# Mutating a nanobody against Glutaredoxin-1

Target, Glutaredoxin-1 from Rattus norvegicus: AQEFVNCKIQSGKVVVFIKPTCPYCRKTQEILSQLPFKRGLLEFVDITATNNTNAIQDYLQQLTGARTVPRVFIGKDCIGGCSDLLSMQQNGELTARLKQIGALQL

Starting nanobody, numbered sequentially along the chain: EVQLVESGGGLVQPGRSLTLSCAASGSFLSFYFYGWYRQAPGKQRELVAAIIDKTTDYADSVKGRFTISRDNAKNSIYLQMNSLRPEDTALYYCARLEEDEDAPGYWGQGTQVTVSS

The two are predicted to dock like this:
Amino acid sequence: AQEFVNCKIQSGKVVVFIKPTCPYCRKTQEILSQLPFKRGLLEFVDITATNNTNAIQDYLQQLTGARTVPRVFIGKDCIGGCSDLLSMQQNGELTARLKQIGALQL
Amino acid sequence: EVQLVESGGGLVQPGRSLTLSCAASGSFLSFYFYGWYRQAPGKQRELVAAIIDKTTDYADSVKGRFTISRDNAKNSIYLQMNSLRPEDTALYYCARLEEDEDAPGYWGQGTQVTVSS
């Protein structure tokens, strides 16, 4: 679980750990998929694709303070879940932060 | 945390309309899904409509007939129910969905809607 999570997170990239059936995860995908990410710098990771879902969520709890999905990383920083992402979008901080790490086209 | 109070239920004839209201107190943030659920006698509670930010979602059985909306200035969520059918008869609850699937959530007390001749 630790290796699974850690190998996905990297500087300059946005990685979101999700479950496909989660409504907040779908809203997060909607928000982020509307943005002009450079190729390969936005990834959604389905934590139910293996039989280690609980172990992955336990590690996310240890790493970030929450085991819930979506779990959103901008670079190496966890910004939280869907509510945190939406707050950042509404106040303009999301676009600024993504430009700062070089994740967006133009 | 949020407290939710529903109103607007009643007895109506088939084909008529009702508007349900849900007044929120405490933290009413656009960052969360708020929804209307219903429970008919002998059935499980089902999601009818949900809203987060400007995104809405509806159960197939109510699409085109029901509309969910939010008024942030009044801390309120509404369900406009048009073309009501007897199968819409249920206890309707306003709720906030938690990001934590194991959390109990925030629920109102419910308002009864009865559609009958």

All structures and binding effects below were computed, and experiments might show something different.

## Trial 1: F31Y, F33M

F31Y and F33M were evaluated together, and the resulting binder was predicted to bind more tightly than the starting design. In CDR1, Y31 still lay against target S83, L86 and S87 but left Q90. M33 kept the packing on target P23 and Y24 and the backbone hydrogen bond to Y24, while binder T55 gained packing on target E30. Neither mutation could be credited alone, and both were carried forward.

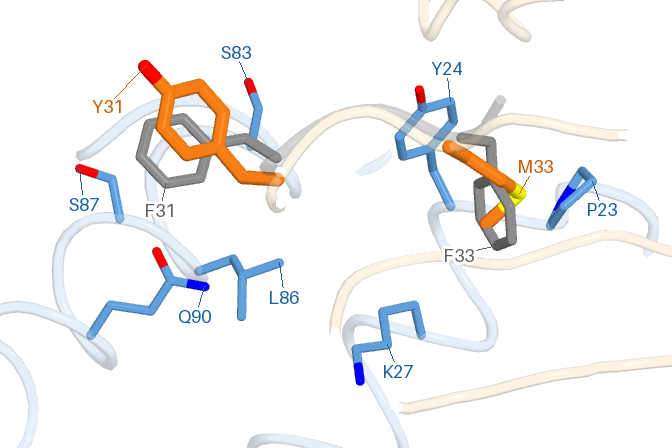
F31Y and F33M near target P23, Y24, L86 and S87, with old side chains gray, new ones orange and target residues blue. Dashes in these pictures mark polar contacts in a single prediction; the description keeps to bonds found in a majority of the models.

## Trial 2: F28I, Y31L

F28I and Y31L, when placed in the running best, shifted predicted binding favorably. Binder position 28 had no stable target contact before or after. L31 packed on target L86 and S87, while neighboring binder Y32 took up the contact with target S83, and binder D53 gained packing on target K27. A compact hydrophobic residue may have suited the helix around target L86. Both mutations were kept.

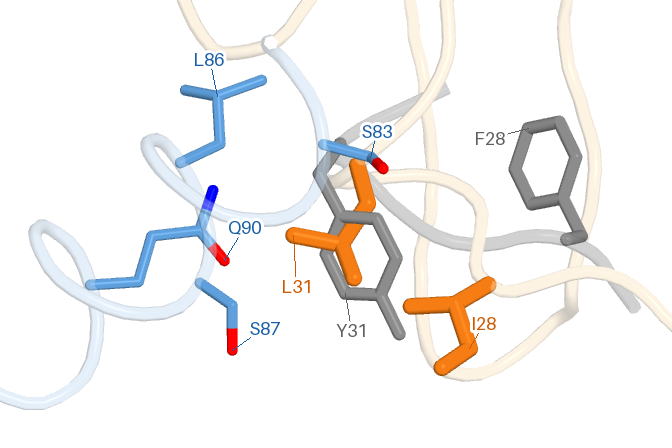
Y31L and F28I, shown with target S83, L86, S87 and Q90.

## Trial 3: Y32P, D53F

Y32P and D53F left the binder's predicted hold far looser than that of the running best. The variant could not be placed reliably on the target. Phenylalanine could not replace binder D53's salt bridge to target K27 or its hydrogen bond to Q90, and proline may have distorted CDR1 beside target S83. Neither was kept.

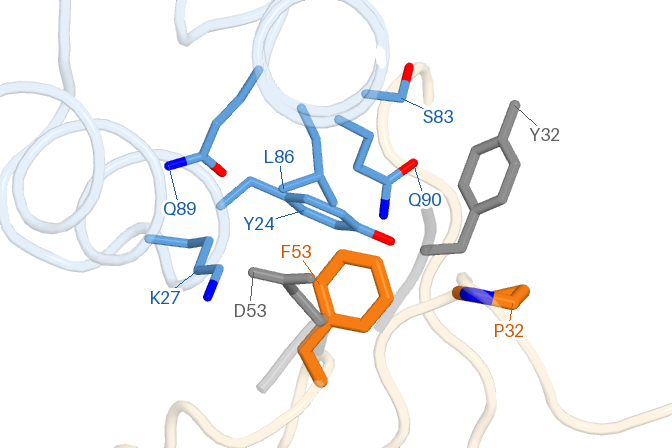
D53F and Y32P, shown with target K27, S83, L86 and Q90.

## Trial 4: M33L, D100E, E101N

M33L, D100E and E101N were evaluated next, giving a binder predicted to be looser than the running best. L33 and E100 preserved their predecessors' contacts, but neutral N101 lost the salt bridge to target K19. Binder E99 also lost its packing and hydrogen bond with target C82. Weaker anchoring of CDR3 was a plausible cause, and the set was dropped.

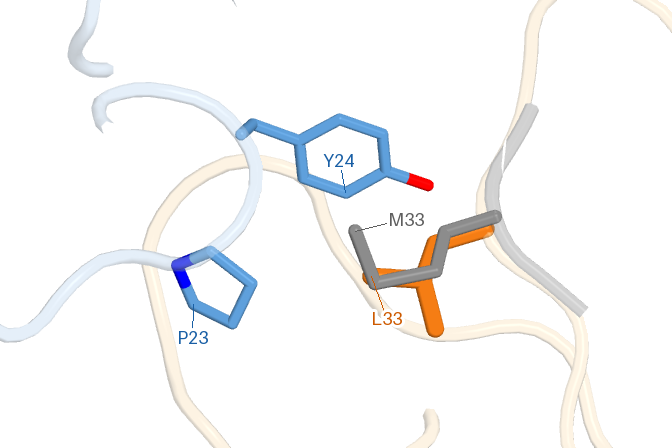
M33L beside target P23 and Y24.

## Trial 5: T55N, D100N

In the running best, T55N and D100N shifted predicted binding very unfavorably. N55 in CDR2 still hydrogen-bonded to target K27 and E30, losing only the packing on E30. N100 gave up a negative charge but stayed against target T68. These contacts did not explain so large a loss. Both mutations were discarded.

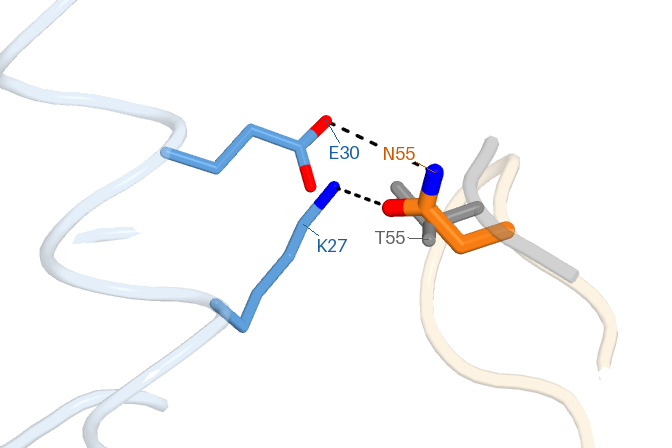
T55N beside target K27 and E30.

## Trial 6: Y34M, I52F, E101T

Y34M, I52F and E101T left the modelled hold much looser. Binder position 34 stayed off the target, F52 lost contact with target L86, and T101 lost the salt bridge to target K19. The larger ring may have displaced CDR2, since binder T55 lost its hydrogen bonds and binder D53 came close to the like charge of target E30. The running best stood.

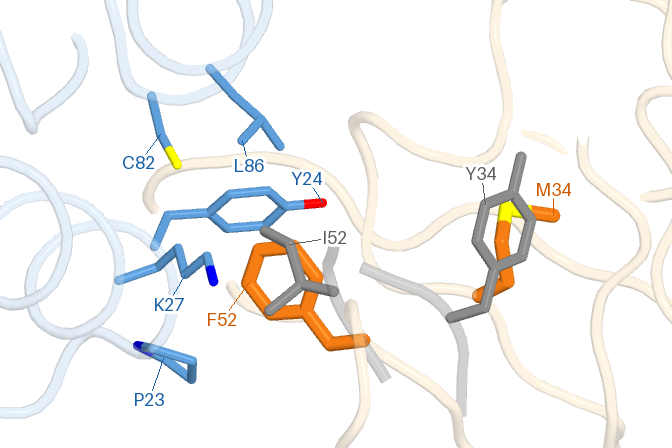
I52F and Y34M, shown with target Y24, K27 and L86.

## Trial 7: I52L, D102S, A103T

The binder evaluated with I52L, D102S and A103T was predicted to bind more tightly than the running best. L52 packed on target Y24 and K27 but no longer on L86. S102 newly grazed target P23 and Y24, T103 made no lasting contact, and binder T55 let go of target E30. The contacts offered no clear reason for the gain. All three mutations were carried forward.

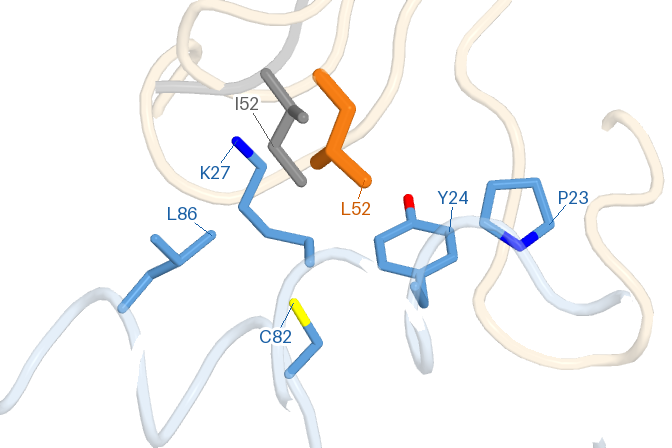
I52L near target Y24, K27 and L86.

## Trial 8: D57N, L97W

D57N and L97W, placed in the new running best, shifted predicted binding sharply for the worse. Binder position 57 stayed clear of the target. W97 kept the backbone hydrogen bond to target Y24 and added packing there, but other CDR3 contacts rearranged. Binder D100 replaced E101 as the partner of target K19 and hydrogen-bonded to target Q57 and V69, while binder E99 stopped packing on target G81 and C82. The pair was dropped.

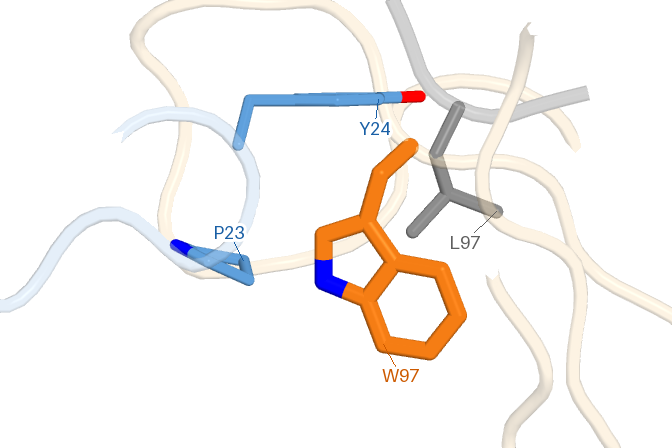
L97W beside target P23 and Y24.

## Trial 9: K54T, D57N, L97W

K54T, D57N and L97W left the predicted hold far looser than in the running best. T54 only brushed target K27, as the lysine had, and CDR3 rearranged as in trial 8. Removing the positive charge brought no rescue, and nothing was kept.

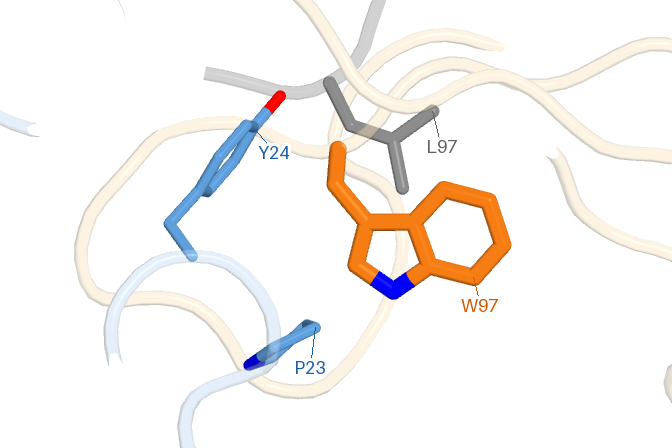
L97W, shown with target P23 and Y24.

## Trial 10: T56I, L97W

When T56I and L97W were evaluated, the resulting binder was computed to be far looser. Binder position 56 made no steady contact either way. W97 packed on target P23 and Y24, but binder E99 left target G81 and binder S30 lost its hydrogen bonds to target Q90. The loss recurred without D57N, suggesting that tryptophan was too bulky here. Both mutations were set aside.

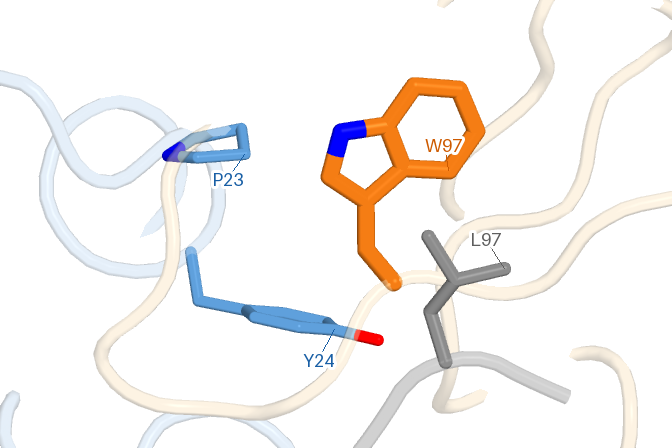
L97W next to target P23 and Y24.

## Trial 11: Y34M, E101S

Introduced into the running best, Y34M and E101S shifted predicted binding very unfavorably. M34 stayed off the target, S101 lost the salt bridge to target K19, and binder S30 lost its backbone hydrogen bond to target Q90. The missing charge pair seemed the likeliest cause, and neither mutation was kept.

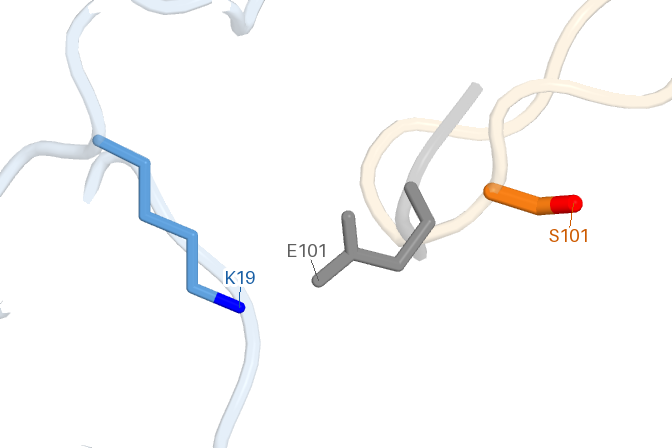
E101S, shown with target K19.

## Trial 12: L52M, E99H

L52M and E99H left the expected hold much looser, and no dependable bound structure emerged. Binder L52 had packed on target Y24 and K27, and binder E99 had hydrogen-bonded to the backbone of target C82 and S83. Backbone amides at the start of a helix generally favor a carboxylate, which histidine probably could not mimic. The running best was unchanged.

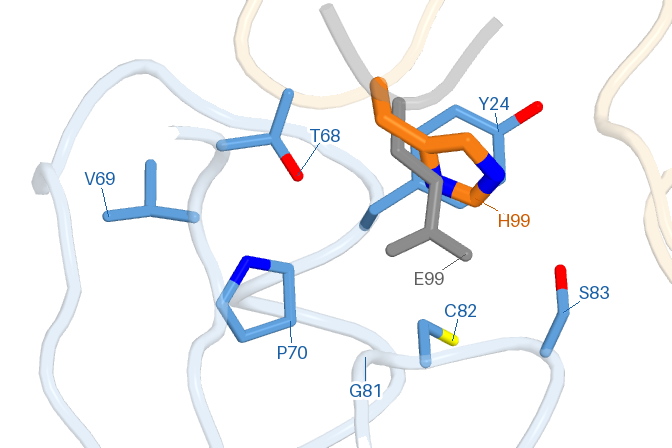
E99H, shown with target Y24, G81, C82 and S83.

## Trial 13: Y34M, K54T

Y34M and K54T were evaluated, and the binder was predicted to be about as tight as the running best. M34 made no stable contact, and T54 only skimmed target K27 and E30. Although the pair was not adopted, its tolerance pointed to E101S as the main problem in trial 11.

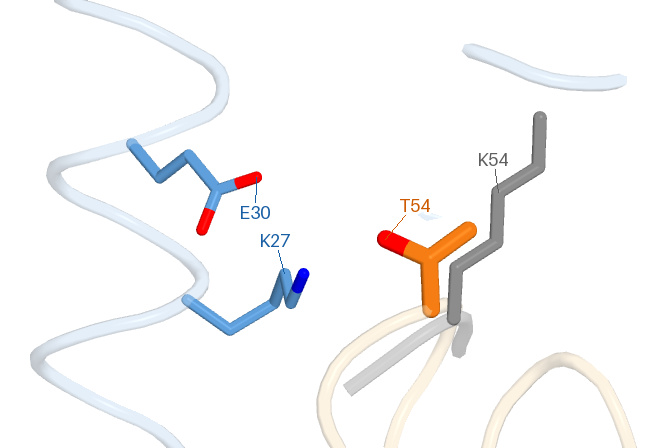
K54T near target K27 and E30.

## Trial 14: L52E, K54E

L52E and K54E, when placed in the running best, greatly weakened predicted binding and left the binder's placement uncertain. Glutamate was probably a poor substitute for leucine against target Y24, and two more acids flanking binder D53 may have repelled target E30, despite the nearby positive K27. Both were discarded.

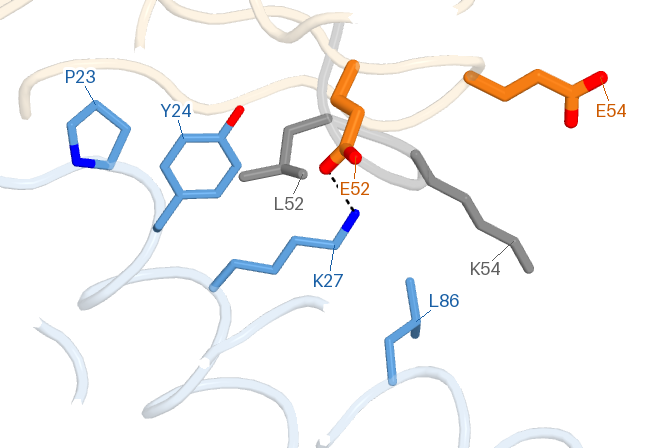
L52E and K54E, shown with target Y24, K27 and L86.

## Trial 15: E101T, T103P

E101T and T103P left the predicted hold far looser. T101 traded the salt bridge to target K19 for packing on C22, and binder E99 stopped packing on target C82. P103 stayed off the target but may have constrained CDR3. The new packing apparently did not make up for these changes, and the pair was dropped.

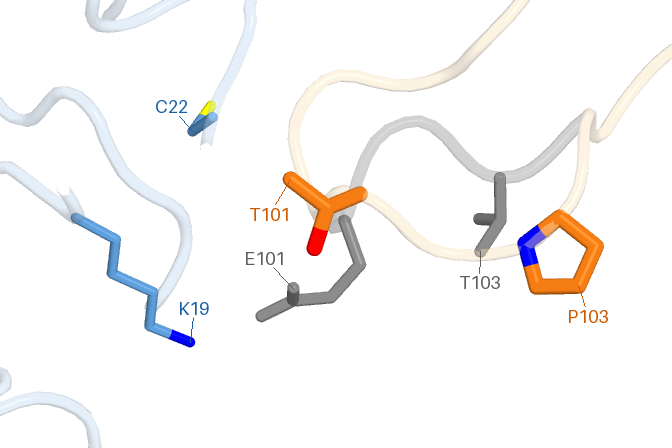
E101T and T103P, shown with target K19 and C22.

## Trial 16: T55I, S102W

Evaluating T55I and S102W gave a binder predicted to be much looser than the running best. I55 packed on target K27 but lacked the hydroxyl to hydrogen-bond with it. W102 spread over target T21, C22 and P23, where serine had made only glancing contact. Either the lost bond or the added bulk could have been responsible, and neither mutation was kept.

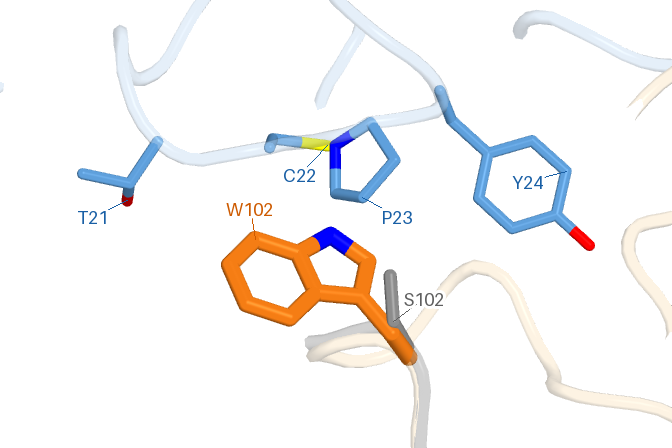
S102W beside target T21, C22, P23 and Y24.

## Trial 17: K54T, T56I, L97W

Added to the running best, K54T, T56I and L97W shifted computed binding strongly for the worse. Contacts at binder positions 54 and 56 were unchanged. W97 packed on target P23 and Y24, and binder D100 gained polar contacts, but binder S30 lost target Q90. As in every L97W variant, binder E99 came away from target G81. The set was rejected.

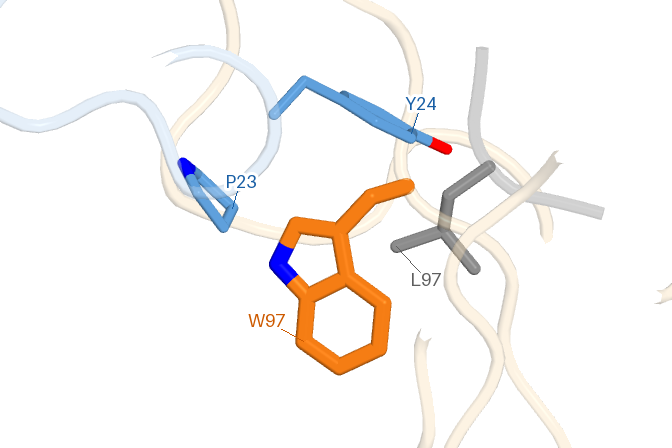
L97W near target P23 and Y24.

## Trial 18: E99M, S102L

E99M and S102L left the modelled hold far looser than that of the running best. M99 packed on target Y24, T68 and S83 without glutamate's hydrogen bonds to C82 and S83, and L102 made no steady contact. Hydrophobic packing seemingly could not replace the polar anchor. Neither mutation was carried forward.

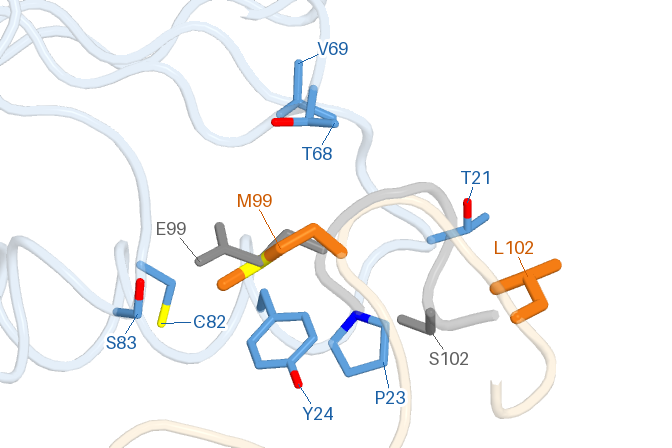
E99M and S102L, shown with target Y24, T68, C82 and S83.

## What the predictions favored

The overall best design came from trial 7: EVQLVESGGGLVQPGRSLTLSCAASGSILSLYMYGWYRQAPGKQRELVAAILDKTTDYADSVKGRFTISRDNAKNSIYLQMNSLRPEDTALYYCARLEEDESTPGYWGQGTQVTVSS

It carried F28I, F31L, F33M, I52L, D102S and A103T, had a confidently modelled interface, and was predicted to bind far better than the start.

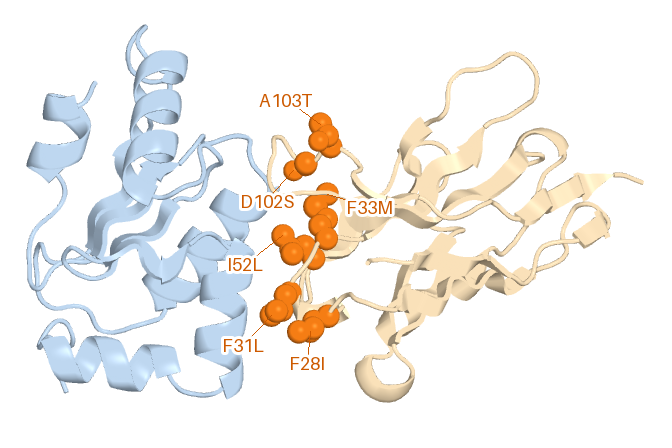
The final complex, with the target pale blue, the binder pale orange and side chains that differ from the start as orange spheres.

The predictions favored medium-sized hydrophobic side chains against the target's helices: binder L31 on target S83, L86 and S87, binder M33 on target P23 and Y24, and binder L52 on target Y24 and K27. Each arrived with other mutations, so their individual contributions remained uncertain.

They also favored keeping the polar anchors. In CDR3, binder E99 hydrogen-bonded to the backbone of target C82 and S83, and binder E101 paired with target K19. Every variant that replaced either glutamate fared worse. The acid of binder D53 and the hydroxyl of T55 engaged target K27, while binder S30 bonded to target Q90.

The predictions argued against removing those anchors, crowding CDR2 with more acid, or putting large aromatics at binder positions 52, 53, 97 or 102, although none of these changes was tried alone. The evidence on bulk was most consistent at position 97, where tryptophan always added packing, yet every design carrying it was predicted to bind far more weakly.